# Mutating a nanobody against a Streptomycetaceae DUF4913 domain-containing protein

Target, the DUF4913 domain-containing protein (possibly a single domain of it): MEEVLAVHRLLAQWAGFVAGVEDGYCWCAPEYHNDMACRDGLAEVWSALPAEPAAALRPVLDRWDARFRAATVPWPGHEEDVRWWRGRIPRLLEAEPGEPLSRGWPHGWDMMPFPRPDGVRVER

Starting nanobody, numbered sequentially along the chain: EVQLQASGGGLVQAGGSLRLSCAASRSLNRIFNMGWYRQAPGKQRELVASIIADDYTFYPDSVKGRFAISRDNAENTVYLQMNSLKPEDTAVYYCNTVQGPYGEFWGQGTQVTVSS

Modelled complex:
Amino acid sequence: MEEVLAVHRLLAQWAGFVAGVEDGYCWCAPEYHNDMACRDGLAEVWSALPAEPAAALRPVLDRWDARFRAATVPWPGHEEDVRWWRGRIPRLLEAEPGEPLSRGWPHGWDMMPFPRPDGVRVER
Amino acid sequence: EVQLQASGGGLVQAGGSLRLSCAASRSLNRIFNMGWYRQAPGKQRELVASIIADDYTFYPDSVKGRFAISRDNAENTVYLQMNSLKPEDTAVYYCNTVQGPYGEFWGQGTQVTVSS
């Protein structure tokens, strides 16, 4: 019971985060990193699910994972991680009109250790 | 931001039925999940029904087969149909939605009282 409730909440958090990323992520890189904690939690709790709820919820998780993959691109040079979602950058970042960019990045992303990849767009 | 309004509670005899409603301030097409919870005096709030993405519903054993959650996207409303009510179902019932990592929104409660 507790595990199923936790997964329901974490799935809802993941879905909402993914939808936000699809629309254009408007927060800083540290916040993006923190927002993904719900997906870490999903992975952690999932192994404790009883078989029936796990089988019923797997297609829901897979659908939102696929949406996240489509809304993001890989880190340049990223090594494979069990937490594959942490190796992904949003395809679309929002910035304020006229905001200067640093190595292609909007404010709050300029601490990234590489220039903005071609697959990442900034919308003003 | 989502505002939720729960209604439909009341006094009913054991074995009876009630339908609770939860109206949302924005389109249900943009709401991934909805849940119904209840809290009896001196007890912790507990989930009694949830619906995710229009198709996955979950019920704890205490209400499984008696309660049904549903969505009406045209009316912007989620329902809880409660059948075969027992005195143990007496509680304040709340609806909620979780919208991303920080967005959790609750309706005001509606009292359900089941007399023997």

All structures and binding outcomes described here were predicted by computation rather than measured.

## Step 1: Positions 32 and 58

Predicted affinity fell with p.Phe32Arg + p.Phe58Leu. In the starting nanobody, Phe32 of CDR1 lay against target Ala12, Ala15 and Trp64, while Phe58 of CDR2 covered target Met1, Val4 and His8. The mutant could not be placed reliably. Charged arginine may have suited the nonpolar patch poorly, but neither mutation was tested alone. The starting sequence remained the working design.

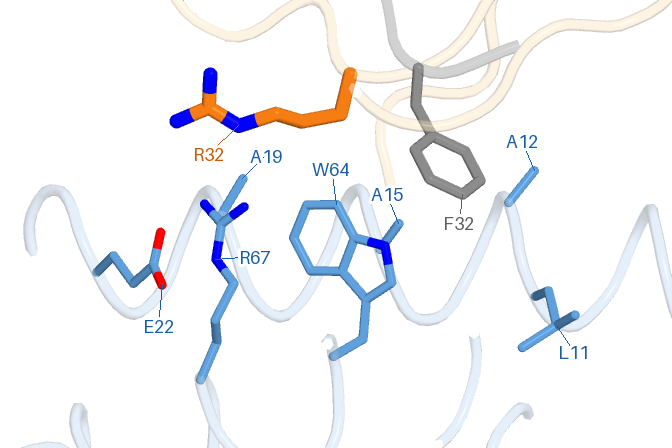
The p.Phe32Arg site near target Ala12, Ala15 and Trp64, with the old side chain gray, the new one orange and target residues blue. Only one of the repeated predictions is pictured each time, with dashes for its possible hydrogen bonds; the description keeps to bonds found in a majority of the models.

## Step 2: Position 98

The calculation disfavored p.Val98Tyr in CDR3. Valine had rested on Ala12 and Gln13 of a target helix, whereas the tyrosine variant had no dependable binding mode. A large aromatic ring was probably more than this space could hold.

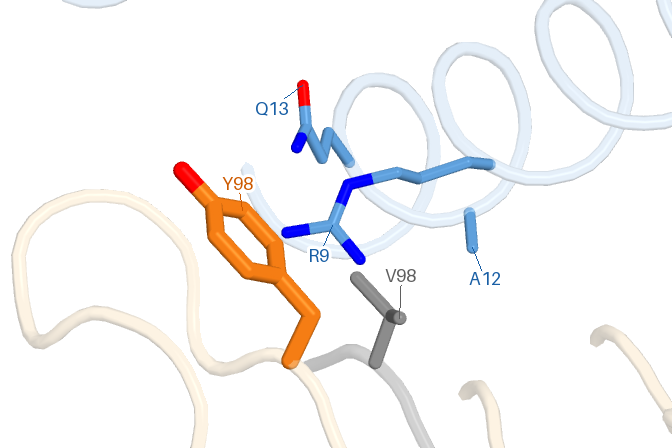
The p.Val98Tyr site with target Arg9, Ala12 and Gln13.

## Step 3: Position 100

The CDR3 mutation p.Gly100Glu was expected to reduce affinity. Glycine had grazed target Ala12, Gln13, Gly16 and Phe17, and no convincing complex emerged with glutamate. Having no side chain, glycine may have let the loop approach the helix closely or bend in a way other residues resist.

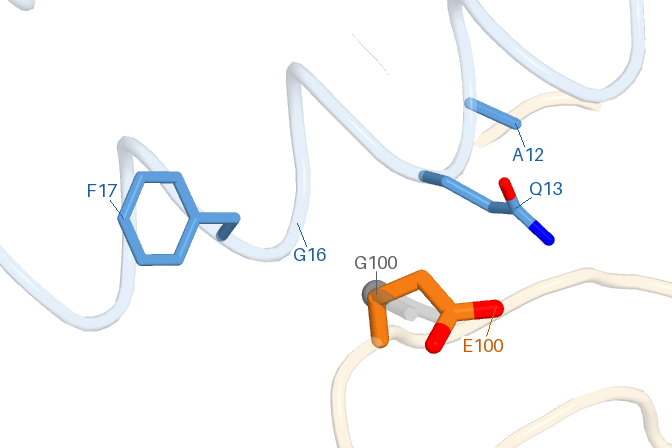
The p.Gly100Glu variant overlaid on the earlier pose, beside target Ala12, Gln13, Gly16 and Phe17.

## Step 4: Position 98

With p.Val98Ile, predicted affinity rose. Isoleucine kept valine's contacts with target Ala12 and Gln13 and also reached target Arg9. It is branched like valine but a carbon larger, so it plausibly filled spare room without the bulk of tyrosine. This variant became the working design.

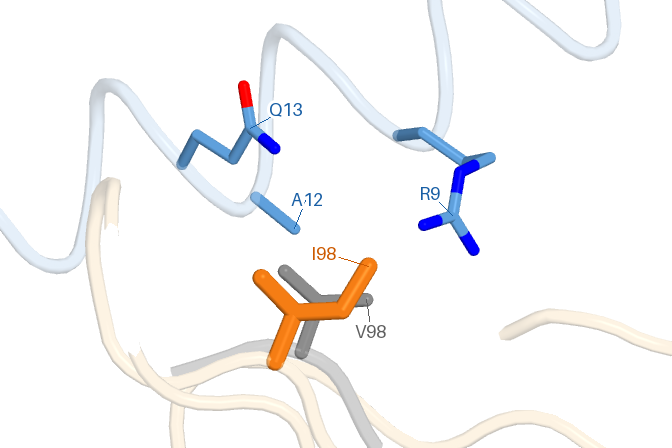
The p.Val98Ile site with target Arg9, Ala12 and Gln13.

## Step 5: Positions 30, 101 and 102

The combination p.Arg30Trp + p.Pro101Thr + p.Tyr102Leu was strongly disfavored by the calculation. Arg30 of CDR1 had formed a salt bridge with target Asp23. In CDR3, Pro101 had leaned on target Phe17 and Asp35, and Tyr102 had packed against and hydrogen-bonded to target Glu31 and Asp35. The mutant, lacking that charge, rigid ring and hydroxyl, had no trustworthy placement. This step could not separate those losses.

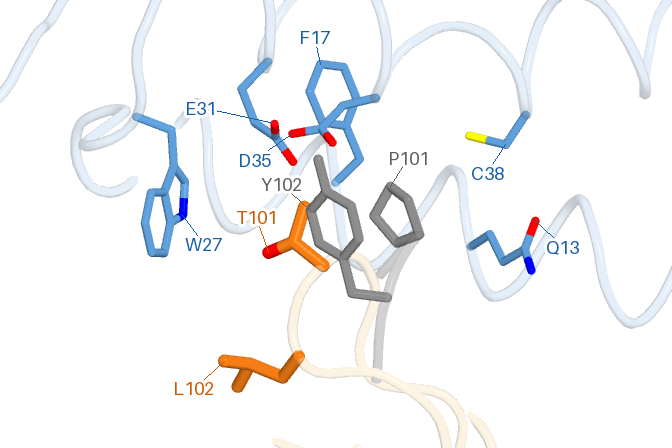
The p.Pro101Thr + p.Tyr102Leu sites overlaid on the earlier pose, near target Phe17, Trp27, Glu31 and Asp35.

## Step 6: Position 58

The CDR2 mutation p.Phe58Ser was expected to enhance affinity, and it was carried forward. Phenylalanine had spanned target Met1, Val4, Leu5 and His8, of which serine retained only Leu5. Nearby, binder Ser50 gained packing against target His8 while binder Tyr56 lost it, and framework Pro60 met target Leu5. Removing the ring may have let its neighbors settle more comfortably onto the helix.

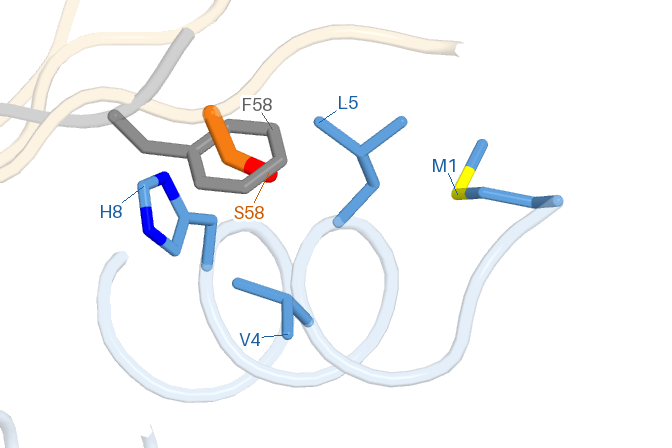
The p.Phe58Ser site with target Met1, Val4, Leu5 and His8.

## Step 7: Position 100

Predicted affinity fell sharply with p.Gly100Ser. Glycine had again only skimmed target Ala12, Gln13, Gly16 and Phe17, yet the mutant could not be positioned with confidence. Because serine is small and neutral, the earlier difficulty with glutamate probably went beyond charge, to limited space or backbone shape.

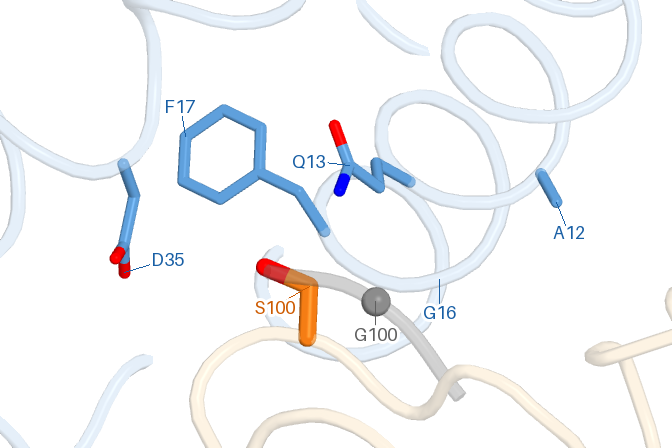
The p.Gly100Ser site with target Ala12, Gln13, Gly16 and Phe17.

## Step 8: Position 101

On its own, p.Pro101Thr was expected to reduce affinity greatly. Proline had sat against target Phe17 and Asp35, and threonine yielded no reliable complex. Proline's ring restricts the backbone, so it may have both shaped CDR3 and supplied a packing surface. This mutation might account for much of the loss in step 5.

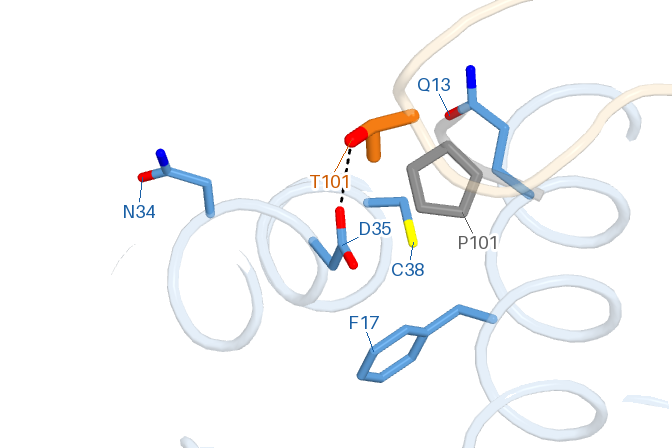
The p.Pro101Thr site with target Gln13, Phe17 and Asp35.

## Step 9: Positions 56, 58 and 104

The calculation disfavored p.Tyr56Lys + p.Ser58Ile + p.Glu104Gln. In CDR2, Lys56 kept tyrosine's contacts with target Leu57 and Val60 but lost Ala56, while Ile58 reached beyond target Leu5 to Met1, Val4 and His8. In CDR3, neutral Gln104 gave up the salt bridge to target Arg9.

Binder Tyr37 also lost its hydrogen bond to that arginine, and the packing gained by binder Ser50 and Pro60 in step 6 disappeared. This was consistent with bulk at position 58 holding its neighbors away, although no single mutation could be blamed.

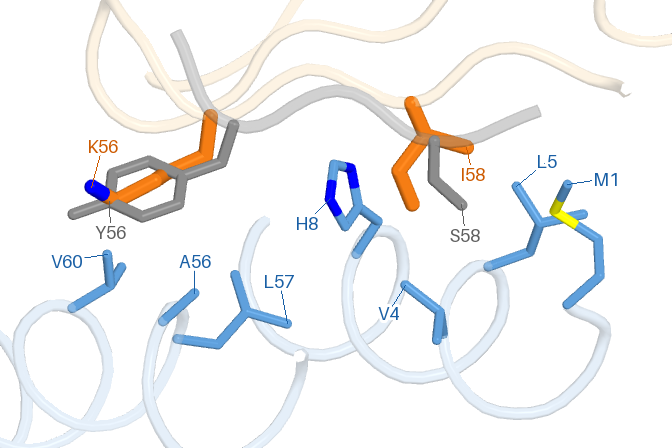
The p.Tyr56Lys + p.Ser58Ile sites with target Leu5, His8, Leu57 and Val60.

## Step 10: Positions 50, 57 and 100

With p.Ser50Thr + p.Thr57Pro + p.Gly100Leu, predicted affinity fell steeply. In CDR2, Ser50 had hydrogen-bonded to and packed against target His8, which Thr57 had brushed. Neither replacement held a consistent contact. Leu100 pressed on target Ala12, but the nanobody shifted and its Phe32 left target Leu11, Ala12 and Ala15. Replacing glycine was a likely contributor, given steps 3 and 7, though the CDR2 mutations could also have mattered.

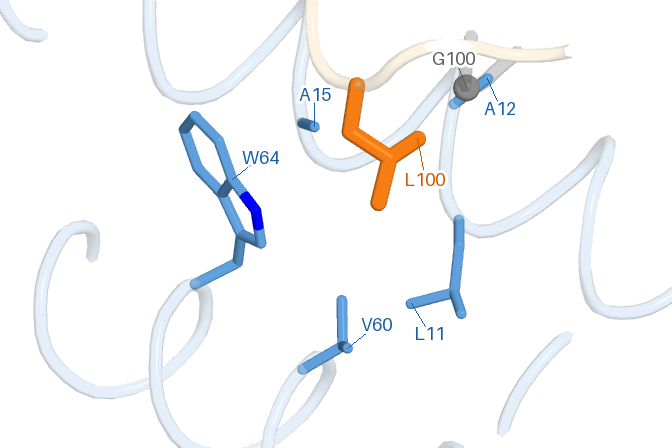
The p.Gly100Leu site, with the old binder overlaid on the new pose, near target Leu11, Ala12 and Ala15.

## Step 11: Position 52

The CDR2 mutation p.Ile52Gln was heavily disfavored by the calculation. Isoleucine had packed against target His8, and the glutamine variant found no well-defined position. A flexible, polar amide was probably a poor substitute for compact hydrocarbon at this site.

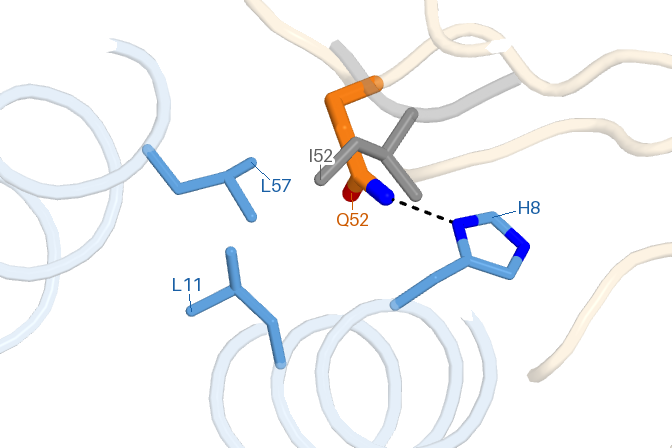
The p.Ile52Gln site with target His8, Leu11 and Leu57.

## Step 12: Position 102

Predicted affinity rose with p.Tyr102Arg, which joined the working design. By this stage the CDR3 tyrosine made only glancing contact with target Asp35. Arginine formed a salt bridge with that aspartate and lay against target Trp27. Its flat, positively charged end appeared well matched to a site offering both an acid and an aromatic ring.

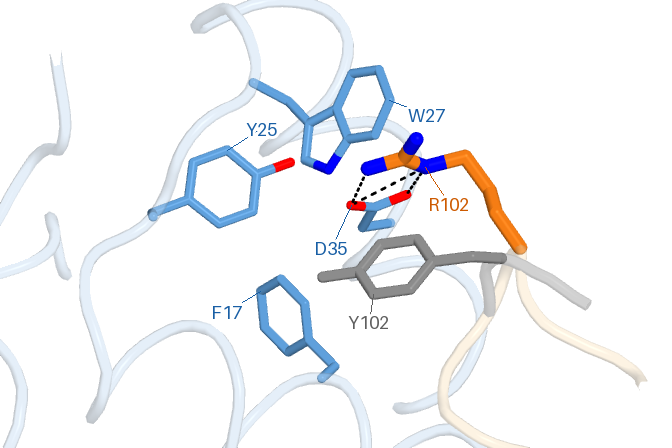
The p.Tyr102Arg site with target Phe17, Tyr25, Trp27 and Asp35.

## Step 13: Positions 32 and 102

Together, p.Phe32His + p.Arg102Asn were expected to reduce affinity substantially. Binder Phe32 had touched target Leu11, Ala12, Ala15, Val60 and Trp64, whereas the more polar histidine kept only Trp64. Binder Asn102 traded arginine's salt bridge and aromatic contact for hydrogen bonds to target Glu31 and Asp35.

Binder Tyr56 regained target His8, but binder Ser50, Ser58 and Pro60 lost packing along the same helix. Poorer nonpolar coverage and the missing charge could each have contributed.

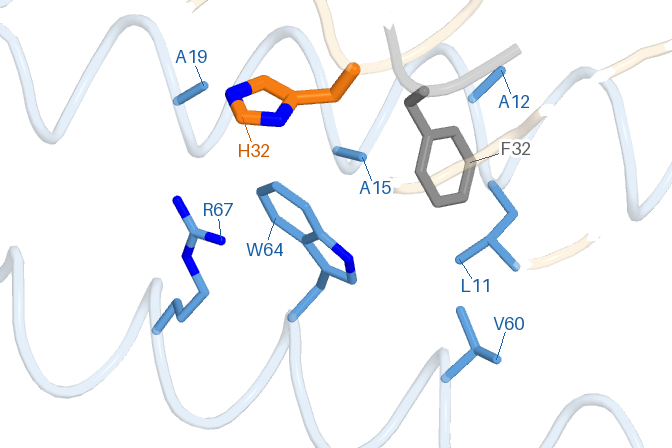
The p.Phe32His site with target Leu11, Ala12, Ala15, Val60 and Trp64.

## Step 14: Position 99

Predicted affinity was essentially unchanged by p.Gln99Val, and the working design kept glutamine. Both residues made only marginal contact with target Gly16, suggesting that this CDR3 side chain contributed little to the interface.

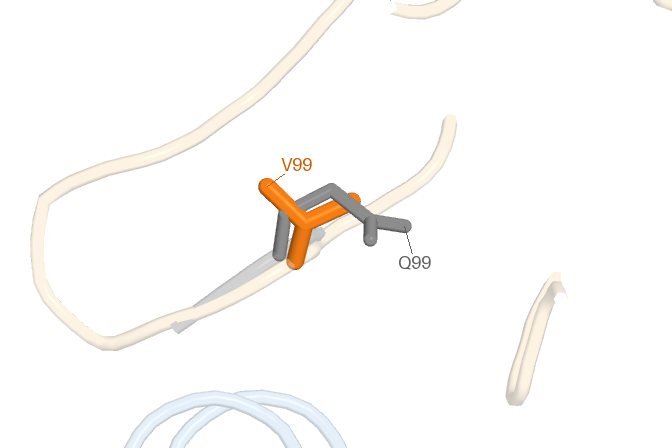
The p.Gln99Val site, with no target residue near enough to be drawn.

## Step 15: Position 52

The calculation strongly disfavored p.Ile52Asp. Isoleucine had nestled against target His8 and Leu11, while aspartate merely grazed target Leu57 and Val60. Binder Phe32 gained target Gly16 but lost Leu11 and Val60, and binder Ser58 left target Leu5. A new salt bridge between binder Asp54 and target Arg63 did not compensate. Along with step 11, this suggested that position 52 needed a hydrophobic side chain.

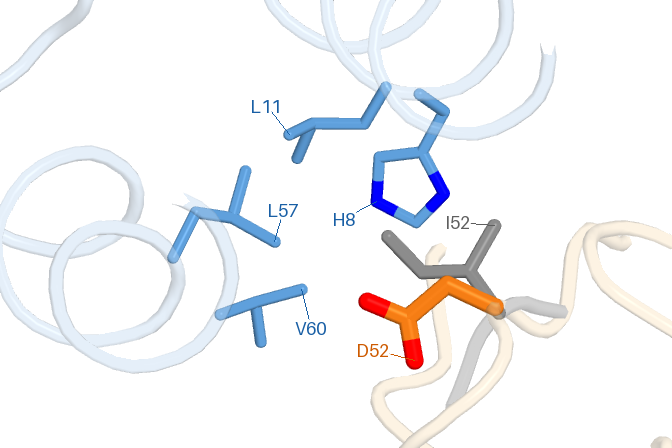
The p.Ile52Asp site with target His8, Leu11, Leu57 and Val60.

## Step 16: Positions 56 and 99

The pair p.Tyr56Ile + p.Gln99Val was favored by the calculation, and both mutations were kept. Binder Tyr56 had covered target Ala56, Leu57 and Val60, whereas isoleucine touched only Leu57. Binder Val99 lightly brushed target Phe17 as well as Gly16. Since p.Gln99Val alone had been neutral, the gain probably depended on Ile56, although its reduced contacts did not explain why.

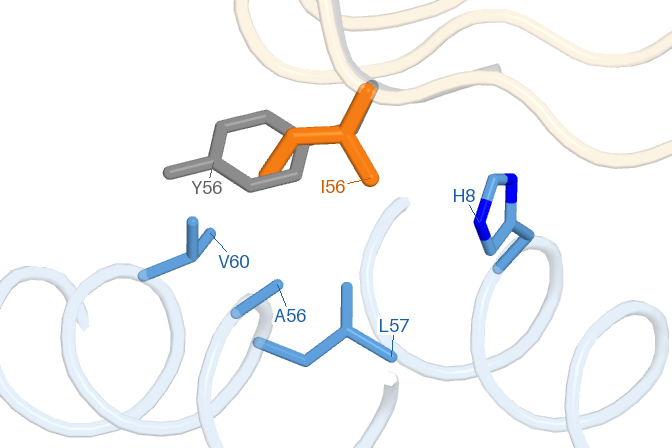
The p.Tyr56Ile site with target His8, Ala56, Leu57 and Val60.

## Step 17: Positions 33, 54 and 55

The combination p.Asn33Gly + p.Asp54Glu + p.Asp55Gly was expected to enhance affinity and was adopted. In CDR2, Asp54 had made no lasting contact, but the longer Glu54 packed against target Val60 and hydrogen-bonded to target Trp64. Position 55 had no steady contact before or after. In CDR1, Gly33 only skimmed target Ala12, where asparagine had packed.

Binder Phe32 exchanged target Leu11 and Val60 for Gly16 and Ala19, and binder Ile52 gained contact with target Val60 as binder Ala53 lost it. Glutamate's reach and the glycines' flexibility were both plausible causes, but neither was isolated.

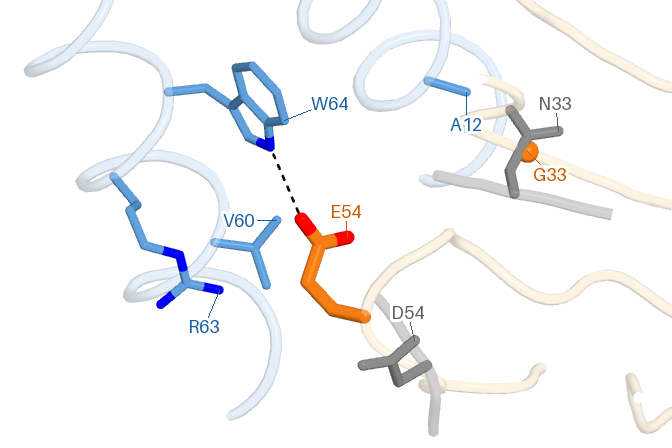
The p.Asp54Glu + p.Asn33Gly sites with target Ala12, Val60, Arg63 and Trp64.

## The final design and what the target wanted

Step 17 gave the best design overall, with predicted affinity far above that of the start. It carried p.Asn33Gly + p.Asp54Glu + p.Asp55Gly + p.Tyr56Ile + p.Phe58Ser + p.Val98Ile + p.Gln99Val + p.Tyr102Arg.

Final sequence: EVQLQASGGGLVQAGGSLRLSCAASRSLNRIFGMGWYRQAPGKQRELVASIIAEGITSYPDSVKGRFAISRDNAENTVYLQMNSLKPEDTAVYYCNTIVGPRGEFWGQGTQVTVSS

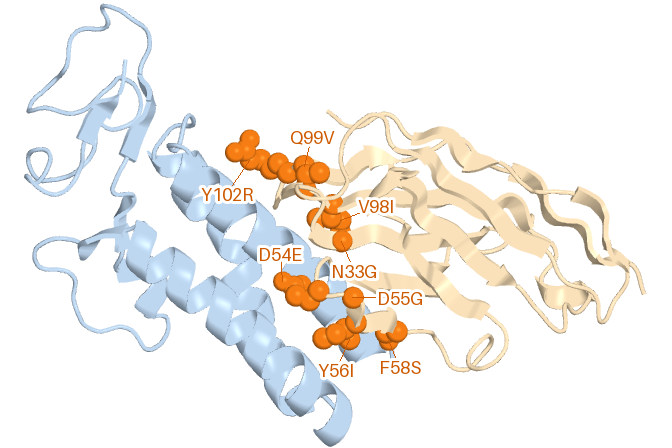
The whole final complex, with the target pale blue, the binder pale orange and side chains that differ from the start as orange spheres.

The predictions favored a nonpolar core fitted to the target's helices. Binder Phe32 supplied an aromatic ring against target Ala12, Ala15 and Trp64. Branched aliphatic residues did much of the remaining packing: Ile52 on target His8 and Val60, Ile56 on target Leu57, and Ile98 on target Arg9, Ala12 and Gln13. Small serines at binder positions 50 and 58 met target His8, while framework Leu47 and Pro60 covered target Leu5. In CDR3, Gly100 and Pro101 were preferred over every replacement tried.

Around that core, the favored design paired binder Arg30 with target Asp23, binder Arg102 with target Asp35 and Trp27, and binder Glu54 with target Trp64. Of these, only Arg102 was supported by a single mutation.

The calculations argued against polar or acidic residues at binder position 52, aromatic bulk at 58 or 98, and replacing Gly100 or Pro101. Charged or polar replacements for Phe32 also looked unfavorable, though they were tested only alongside other mutations.